# A nanobody interface with a MoaD family protein

## The starting design

The target was a MoaD family protein from Syntrophomonadaceae, and the binder was a 122-residue nanobody, numbered sequentially rather than by an antibody scheme. All structures and outcomes below are computed predictions, and none has been tested experimentally.

Target sequence: MKVLFFATLRKVTGCTETEVHGPADLEGVLRELGARYGSAFKEKVFPDGQLSRDVMVMINGHAVEHLGGSKAVVNEDDTIAIFPRLAGG

Starting nanobody: QVQLQESGGGSVQPGGSLTLSCAASGYTYKPLAMGWFRQAPGKENEGVAAIYFEVGLLTYADSVKGRFTISRDNAKDTVYLRMNSLKPEDTAIYYCASLVWDSADKTYYIYWGQGTQVTVSS

Co-folded model of the target and the binder:
């Protein structure tokens, strides 16, 4: 699946997009991204193993709050967007 | 195709009020969210307020909480930013932005307005 980063998250990851393959839910995707981008990413997006209240995550245009939060199902052809709830630029 | 037109900017004294409007048109896909961003001279663009339509979520920068209110006209593609108790620190160009999911391209686009100046000076 494709993962897009917006605003300050682009500085944290050093990229506008990446790909993640294998995980079946959002938690698995976030764990992989935490492994790639380190503590700065984890603190902003996935502190203490929980999806931060300061970010918005969407799967194919739908907020994950309607899809089961961190347990939201993901498919290999999905496009996930991650951005601060108050995106800056 | 998508066009965002801001209006309502101007000059006010500290403690004054302004309401910004952002009229949107030309969508092929309905927006997921709209928001207001600002850029002061010599500073980076910062988020001010946003509304996420699917979940009905309103978000604000800490610096504007309790003073600014974002709202939407449900019958129109128009969002507003009511700004009360304005401070010199609020001086900036204010931009409207819109987030769209394009199901054909399977990606997200952000559209920006041209900006409207807000100046707060004593």
């Amino acid at each position: 699946m494709k993962v897009l980063f917006f605003a300050t998250l682009r500085k944290v990851t050093g990229c506008t997009e990446t790909e993640v393959h294998g995980p079946a839910d959002l938690e698995g995707v976030l764990r992989e991204l935490g492994a790639r981008y380190g503590s700065a990413f984890k603190e902003k997006v996935f502190p203490d193993g929980q999806l931060s209240r300061d970010v918005m995550v969407m799967i194919n245009g739908h907020a994950v709050e309607h899809l089961g939060g961190s347990k939201a199902v993901v498919n290999e052809d999905d496009t996930i967007a991650i951005f601060p709830r108050l995106a800056g630029g | 195709q998508v066009q965002l037109q801001e209006s309502g900017g101007g000059s006010v004294q500290p403690g004054g009020s302004l309401t910004l409007s952002c009229a949107a048109s030309g969508y092929t896909y309905k927006p997921l969210a709209m928001g207001w961003f600002r850029q002061a001279p010599g500073k980076e663009n910062e988020g001010v307020a946003a509304i996420y339509f699917e979940v009905g979520l309103l978000t604000y920068a800490d610096s504007v909480k309790g003073r600014f209110t974002i709202s939407r006209d449900n019958a129109k593609d128009t969002v507003y930013l009511r700004m009360n108790s304005l401070k010199p620190e609020d001086t900036a160009i204010y931009y409207c932005a819109s987030l769209v999911w394009d199901s054909a391209d399977k990606t997200y686009y952000i559209y920006w307005g041209q900006g409207t100046q807000v100046t707060v000076s004593s």

The nanobody's CDR3 lay across the target's strands. Its Tyr108 hydrogen-bonded to the backbone of target Met58, Asn60, Gly61 and Thr79, Trp101 packed alongside, and Lys106 formed a salt bridge with target Asp77. Leu32 of CDR1 met target Met58 and Gly61, CDR2 reached from target His62 and His66 to Arg85, and framework residues covered the target's C-terminal tail.

Each variant carried binder mutations and was compared with the parent sequence, the best design up to that point.

## The CDR loops and the target's strands

Here p.Tyr52Phe (CDR2) and p.Ile110Leu (CDR3) kept predicted binding about steady, and the parent sequence was retained. Phe52 still packed on target Met56 and added Met58, but lost Phe83 and Arg85, including the backbone hydrogen bond. Leu110 lost target Phe6. The contacts do not explain why these losses were tolerated.

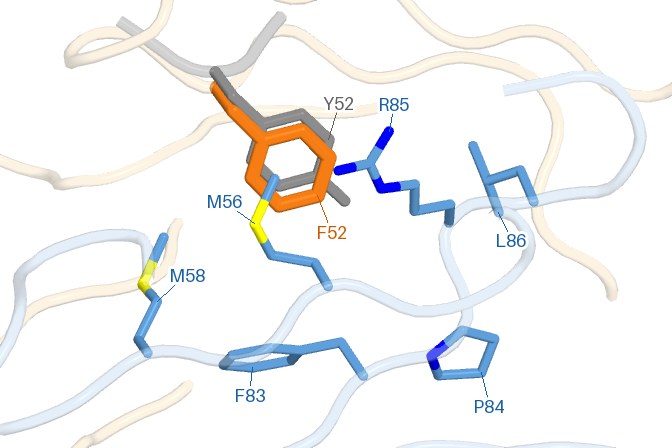
Close-up of p.Tyr52Phe near target Met56, Met58, Phe83 and Arg85, with the old side chain gray, the new one orange and target residues blue. The close-ups each come from a single predicted structure, whose polar contacts are dashed; the description keeps to bonds found in a majority of the models.

Introducing p.Leu99Ser, p.Trp101Tyr, p.Lys106Leu and p.Tyr108His into CDR3 gave a large decline in predicted binding. No reliable pose emerged. The mutations shrank side chains covering target Met58, Thr79 and Phe83 and removed the charge facing Asp77, but their individual costs could not be separated.

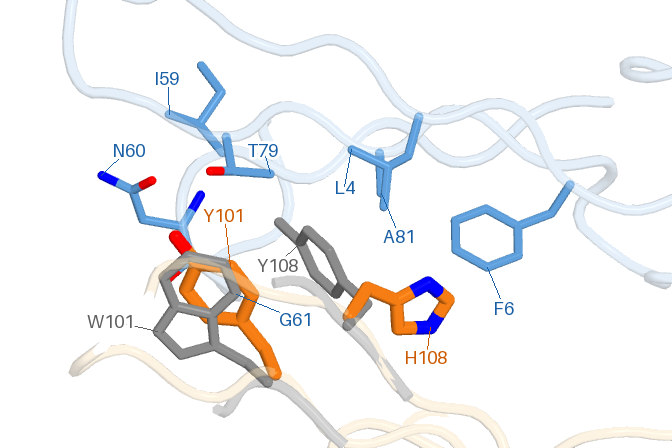
p.Tyr108His and p.Trp101Tyr, overlaid on the parent pose, near target Asn60, Gly61 and Thr79.

When introduced together, p.Lys30Arg and p.Pro31Arg (CDR1), p.Thr59Ile (CDR2) and p.Ile110Ala improved predicted binding, and all were carried forward. Unlike the lysine, Arg30 engaged the target, hydrogen-bonding to the Asn60 and Gly61 backbone. Ile59 traded a hydrogen bond to target Arg85 for nonpolar packing extending to Leu86. These gains plausibly outweighed Ala110's loss of target Phe6. Position 31 made no lasting contact before or after.

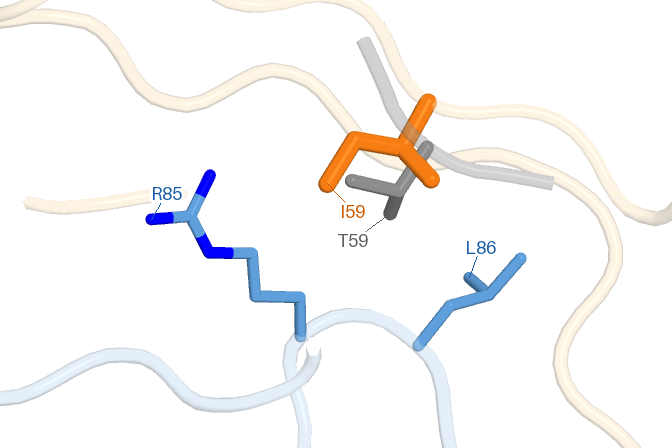
p.Thr59Ile beside target Arg85 and Leu86.

Here p.Glu54Phe and p.Leu57Trp in CDR2, with p.Trp101Asn and p.Tyr108Met, sharply lowered predicted binding. The complex could not be modelled confidently. Phe54 could not reproduce the glutamate's hydrogen bonds to target His62 and Ala63, Trp57 added bulk where leucine had met Arg85, and CDR3 gave up the rings covering Gly61 and Thr79.

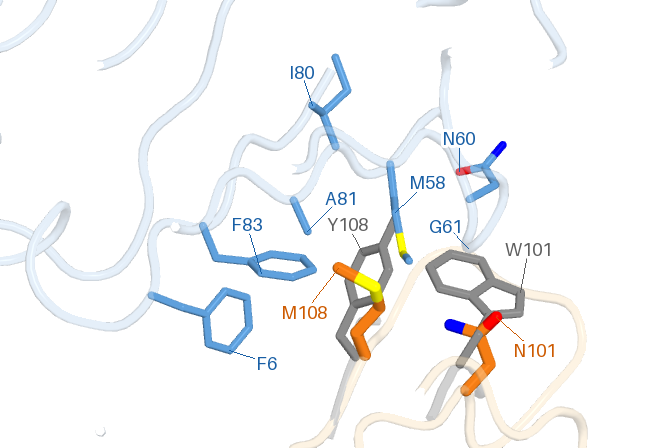
p.Tyr108Met and p.Trp101Asn, overlaid on the parent pose, near target Met58, Asn60 and Gly61.

## Phe6 and the target's C-terminal region

Introducing p.Leu99Ile and p.Ala110Tyr in CDR3 brought an improvement in predicted binding, and this variant became the parent sequence. Ile99 kept target Phe83 and added Phe6. Tyr110 packed on both Phe6 and the terminal Gly89, where alanine had made no lasting contact. Fuller coverage of this surface probably helped, although neither mutation was tested alone.

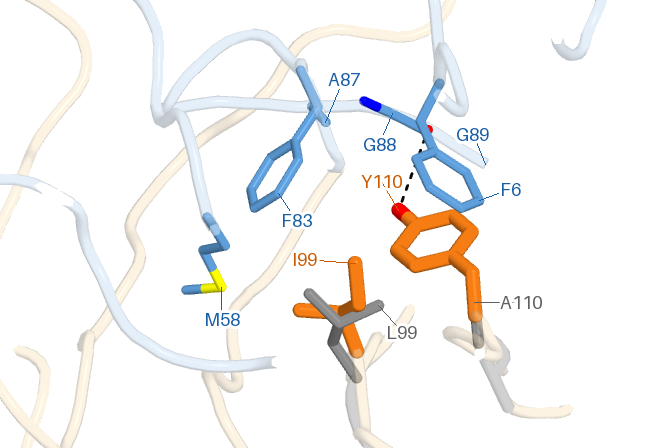
p.Leu99Ile and p.Ala110Tyr near target Phe6, Phe83 and Gly89.

In this binder, p.Arg30Tyr and p.Ile59Ser severely impaired predicted binding. Tyr30 only grazed target Gly61, without arginine's backbone hydrogen bonds, while the small, polar Ser59 kept Arg85 but lost Leu86. The result suggested that at least one of these contacts mattered.

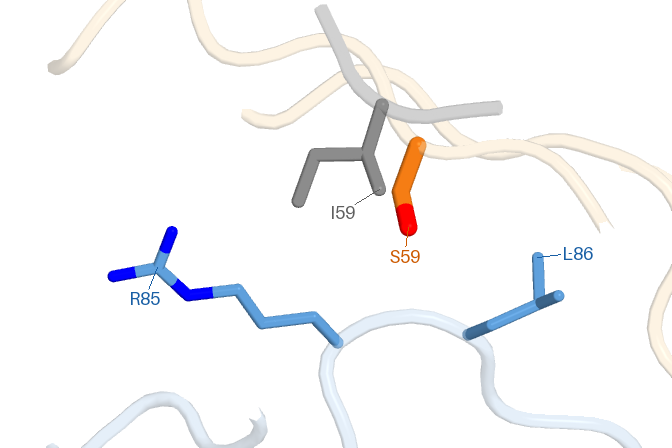
p.Ile59Ser beside target Arg85 and Leu86.

## The surface around Met58

Here p.Leu32Lys and p.Tyr108Lys greatly lowered predicted binding. No dependable pose was found. Both original side chains had packed on target Met58 and Gly61, so the mutations probably forced positive charges onto a largely nonpolar patch.

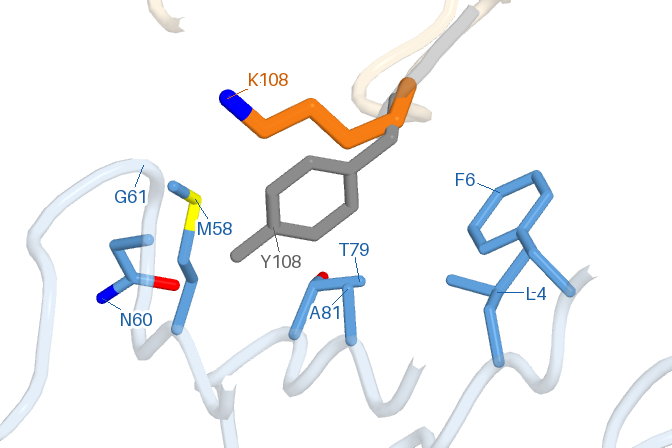
p.Tyr108Lys, overlaid on the parent pose, near target Met58, Gly61 and Thr79.

Introducing p.Tyr52Arg and p.Tyr108Trp produced a steep decline in predicted binding. The binder's placement became uncertain. Arg52 put a charge where tyrosine had met target Met56, Met58, Phe83 and the positive Arg85. Trp108 remained aromatic but was bulkier and lacked the hydroxyl, so it may not have suited the backbone groups that tyrosine bonded to.

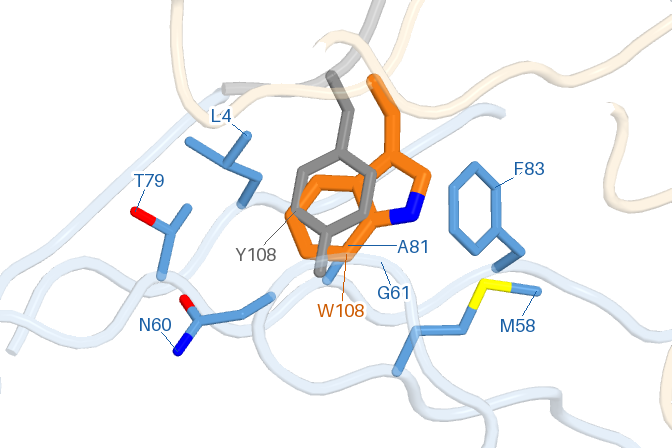
p.Tyr108Trp near target Met58, Asn60, Gly61 and Thr79.

## CDR3 and the flanking loops

When combined, p.Val55Leu (CDR2), p.Trp101Thr, p.Lys106Asp and p.Tyr110Gln strongly impaired predicted binding. No credible pose remained. Asp106 would probably repel target Asp77, the lysine's partner. Aromatic packing at positions 101 and 110 was also removed, and the effect of enlarging Val55 beside target His66 was unresolved.

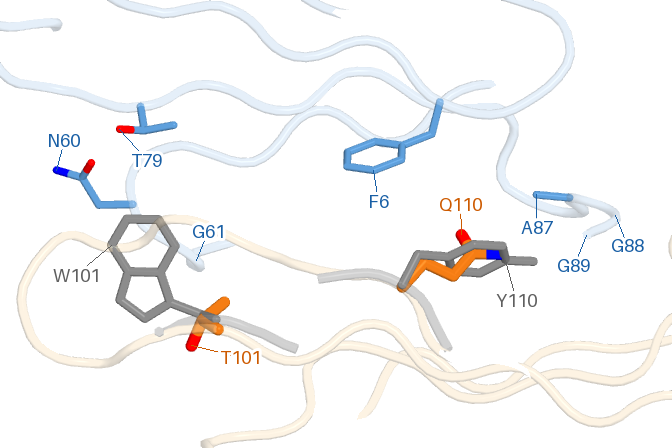
p.Tyr110Gln and p.Trp101Thr, overlaid on the parent pose, near target Phe6, Asn60, Gly61 and Gly89.

Here p.Leu32Val, p.Glu54Asp, p.Trp101Tyr and p.Tyr110Leu lowered predicted binding by a wide margin. Each smaller side chain lost target contacts: Val32 lost Gly61, Asp54 lost His62 while keeping its bond to Ala63, Tyr101 lost Thr79, and Leu110 lost Phe6 and Gly89. Similar chemistry apparently did not make up for reduced reach.

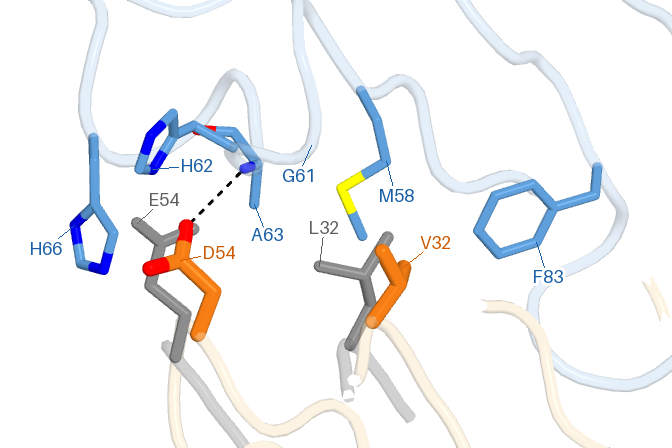
p.Glu54Asp and p.Leu32Val near target Met58, Gly61, His62 and Ala63.

Introducing p.Trp101Thr and p.Thr107Tyr into CDR3 led to a large decline in predicted binding. The pose could not be established. Threonine was probably too small to replace tryptophan over target Asn60, Gly61 and Thr79, although a large ring at position 107, which had only brushed target Leu4 and Thr79, may also have interfered.

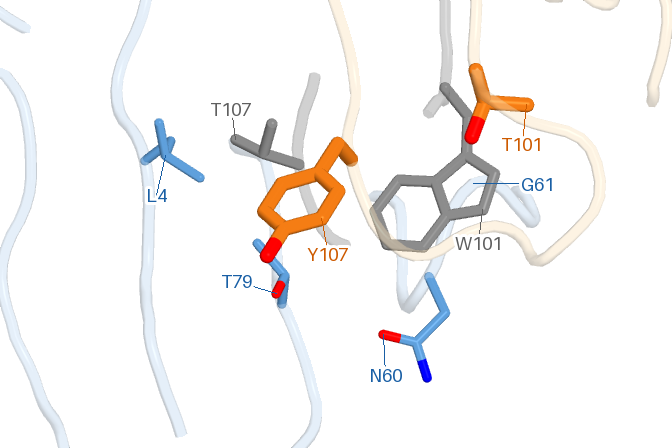
p.Trp101Thr and p.Thr107Tyr, overlaid on the parent pose, near target Leu4, Asn60, Gly61 and Thr79.

When introduced into this binder, p.Leu32Glu and p.Tyr110Gly greatly impaired predicted binding. The model gave no trustworthy placement. Gly110 left no side chain for target Phe6 and Gly89, but alanine had been tolerated there earlier, making the charge of Glu32 beside target Met58 a plausible contributor.

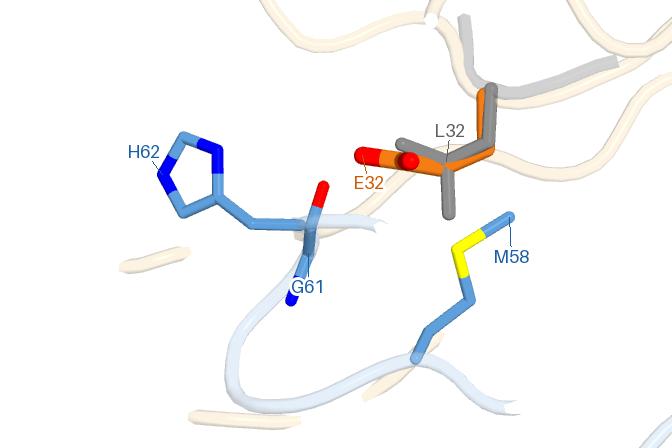
p.Leu32Glu near target Met58, Gly61 and His62.

Here p.Lys106Arg and p.Tyr110Asp lowered predicted binding. Despite retaining a positive charge and the backbone hydrogen bonds, Arg106 lost the salt bridge to target Asp77. Asp110 kept target Phe6 but lost Gly89, as did the binder's framework residues Phe37 and Trp112, suggesting a looser hold on the tail.

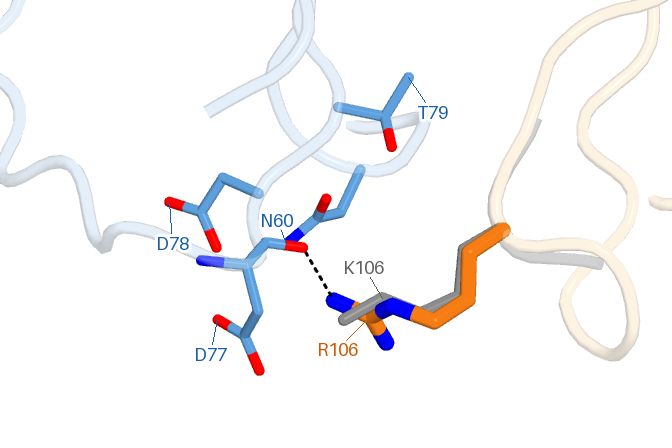
p.Lys106Arg near target Asp77 and Thr79.

Introducing p.Arg30Glu and p.Tyr110Ile gave a decline in predicted binding. Glu30, which cannot donate hydrogen bonds as arginine does, lost target Asn60 and Gly61. Ile110 reached target Phe6 but not Gly89, again consistent with tyrosine covering this site more fully.

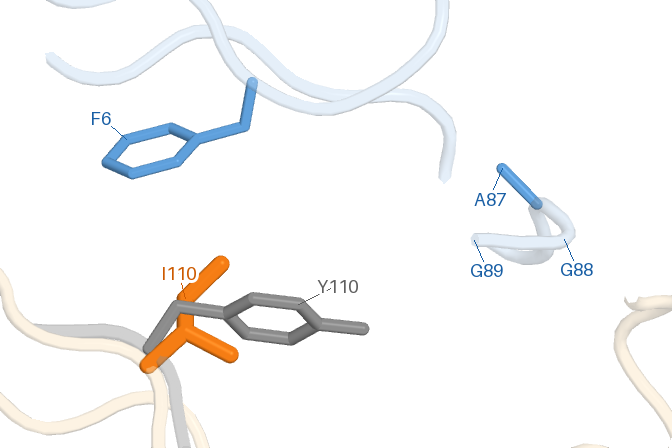
p.Tyr110Ile near target Phe6 and the Ala87–Gly89 tail.

## The Met58 and Phe83 face

In this binder, p.Tyr29Phe (CDR1) and p.Tyr52Trp improved predicted binding, and both were carried forward. Position 29 had no persistent target contact in either form. Trp52 preserved tyrosine's packing on target Met56, Met58, Phe83 and Arg85, along with the bond to the Arg85 backbone. Binder Tyr108 gained target Phe83, while Ile99 lost Phe6. The larger ring may have filled the site better, but the contacts alone did not explain the gain.

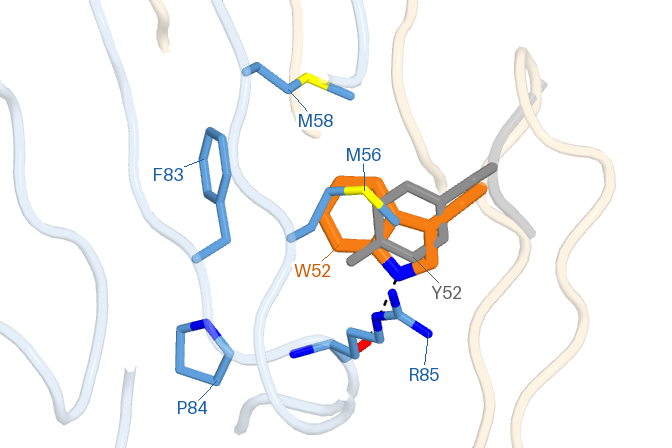
p.Tyr52Trp near target Met56, Met58, Phe83 and Arg85.

Here p.Leu32Pro and p.Tyr108Asp drastically lowered predicted binding. No convincing pose was obtained. Asp108 replaced a ring that had covered target Phe6, Met58, Ala81 and Phe83 with a short, charged group, and proline may have distorted CDR1 beside target Gly61.

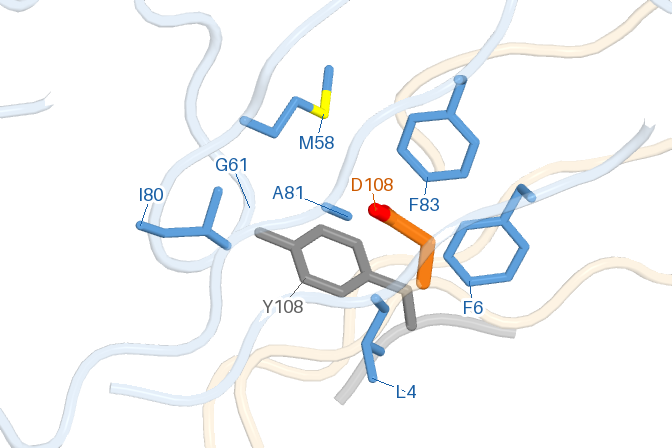
p.Tyr108Asp, overlaid on the parent pose, near target Phe6, Met58, Ala81 and Phe83.

## The final interface

The best design differed from the start by p.Tyr29Phe, p.Lys30Arg, p.Pro31Arg, p.Tyr52Trp, p.Thr59Ile, p.Leu99Ile and p.Ile110Tyr. Its predicted binding was far better, and its interface was modelled with confidence.

Final nanobody: QVQLQESGGGSVQPGGSLTLSCAASGYTFRRLAMGWFRQAPGKENEGVAAIWFEVGLLIYADSVKGRFTISRDNAKDTVYLRMNSLKPEDTAIYYCASIVWDSADKTYYYYWGQGTQVTVSS

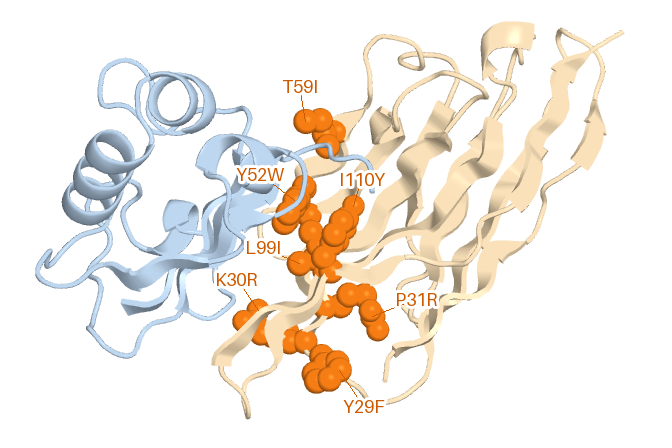
The final complex, with the target pale blue, the binder pale orange and side chains differing from the start as orange spheres.

The predictions favored a core of binder Tyr108, Trp101 and Leu32 over target Met58, Asn60, Gly61 and Thr79, with Tyr108 supplying both packing and backbone hydrogen bonds. Every variant altering these positions fared far worse, although each carried more than one mutation.

Around that core, they favored large aromatics at binder position 52 (tryptophan, on target Met56, Met58, Phe83 and Arg85) and 110 (tyrosine, on target Phe6 and Gly89), with isoleucine at 59 for target Leu86 and at 99 for target Phe83. At the polar edge, they favored binder Arg30 for the target's Gly61 backbone, Glu54 for its His62 and Lys106 for its Asp77.

The predictions argued against placing charges on the target's nonpolar patch, shrinking the core side chains, or assuming that a chemically similar residue would keep the same contacts.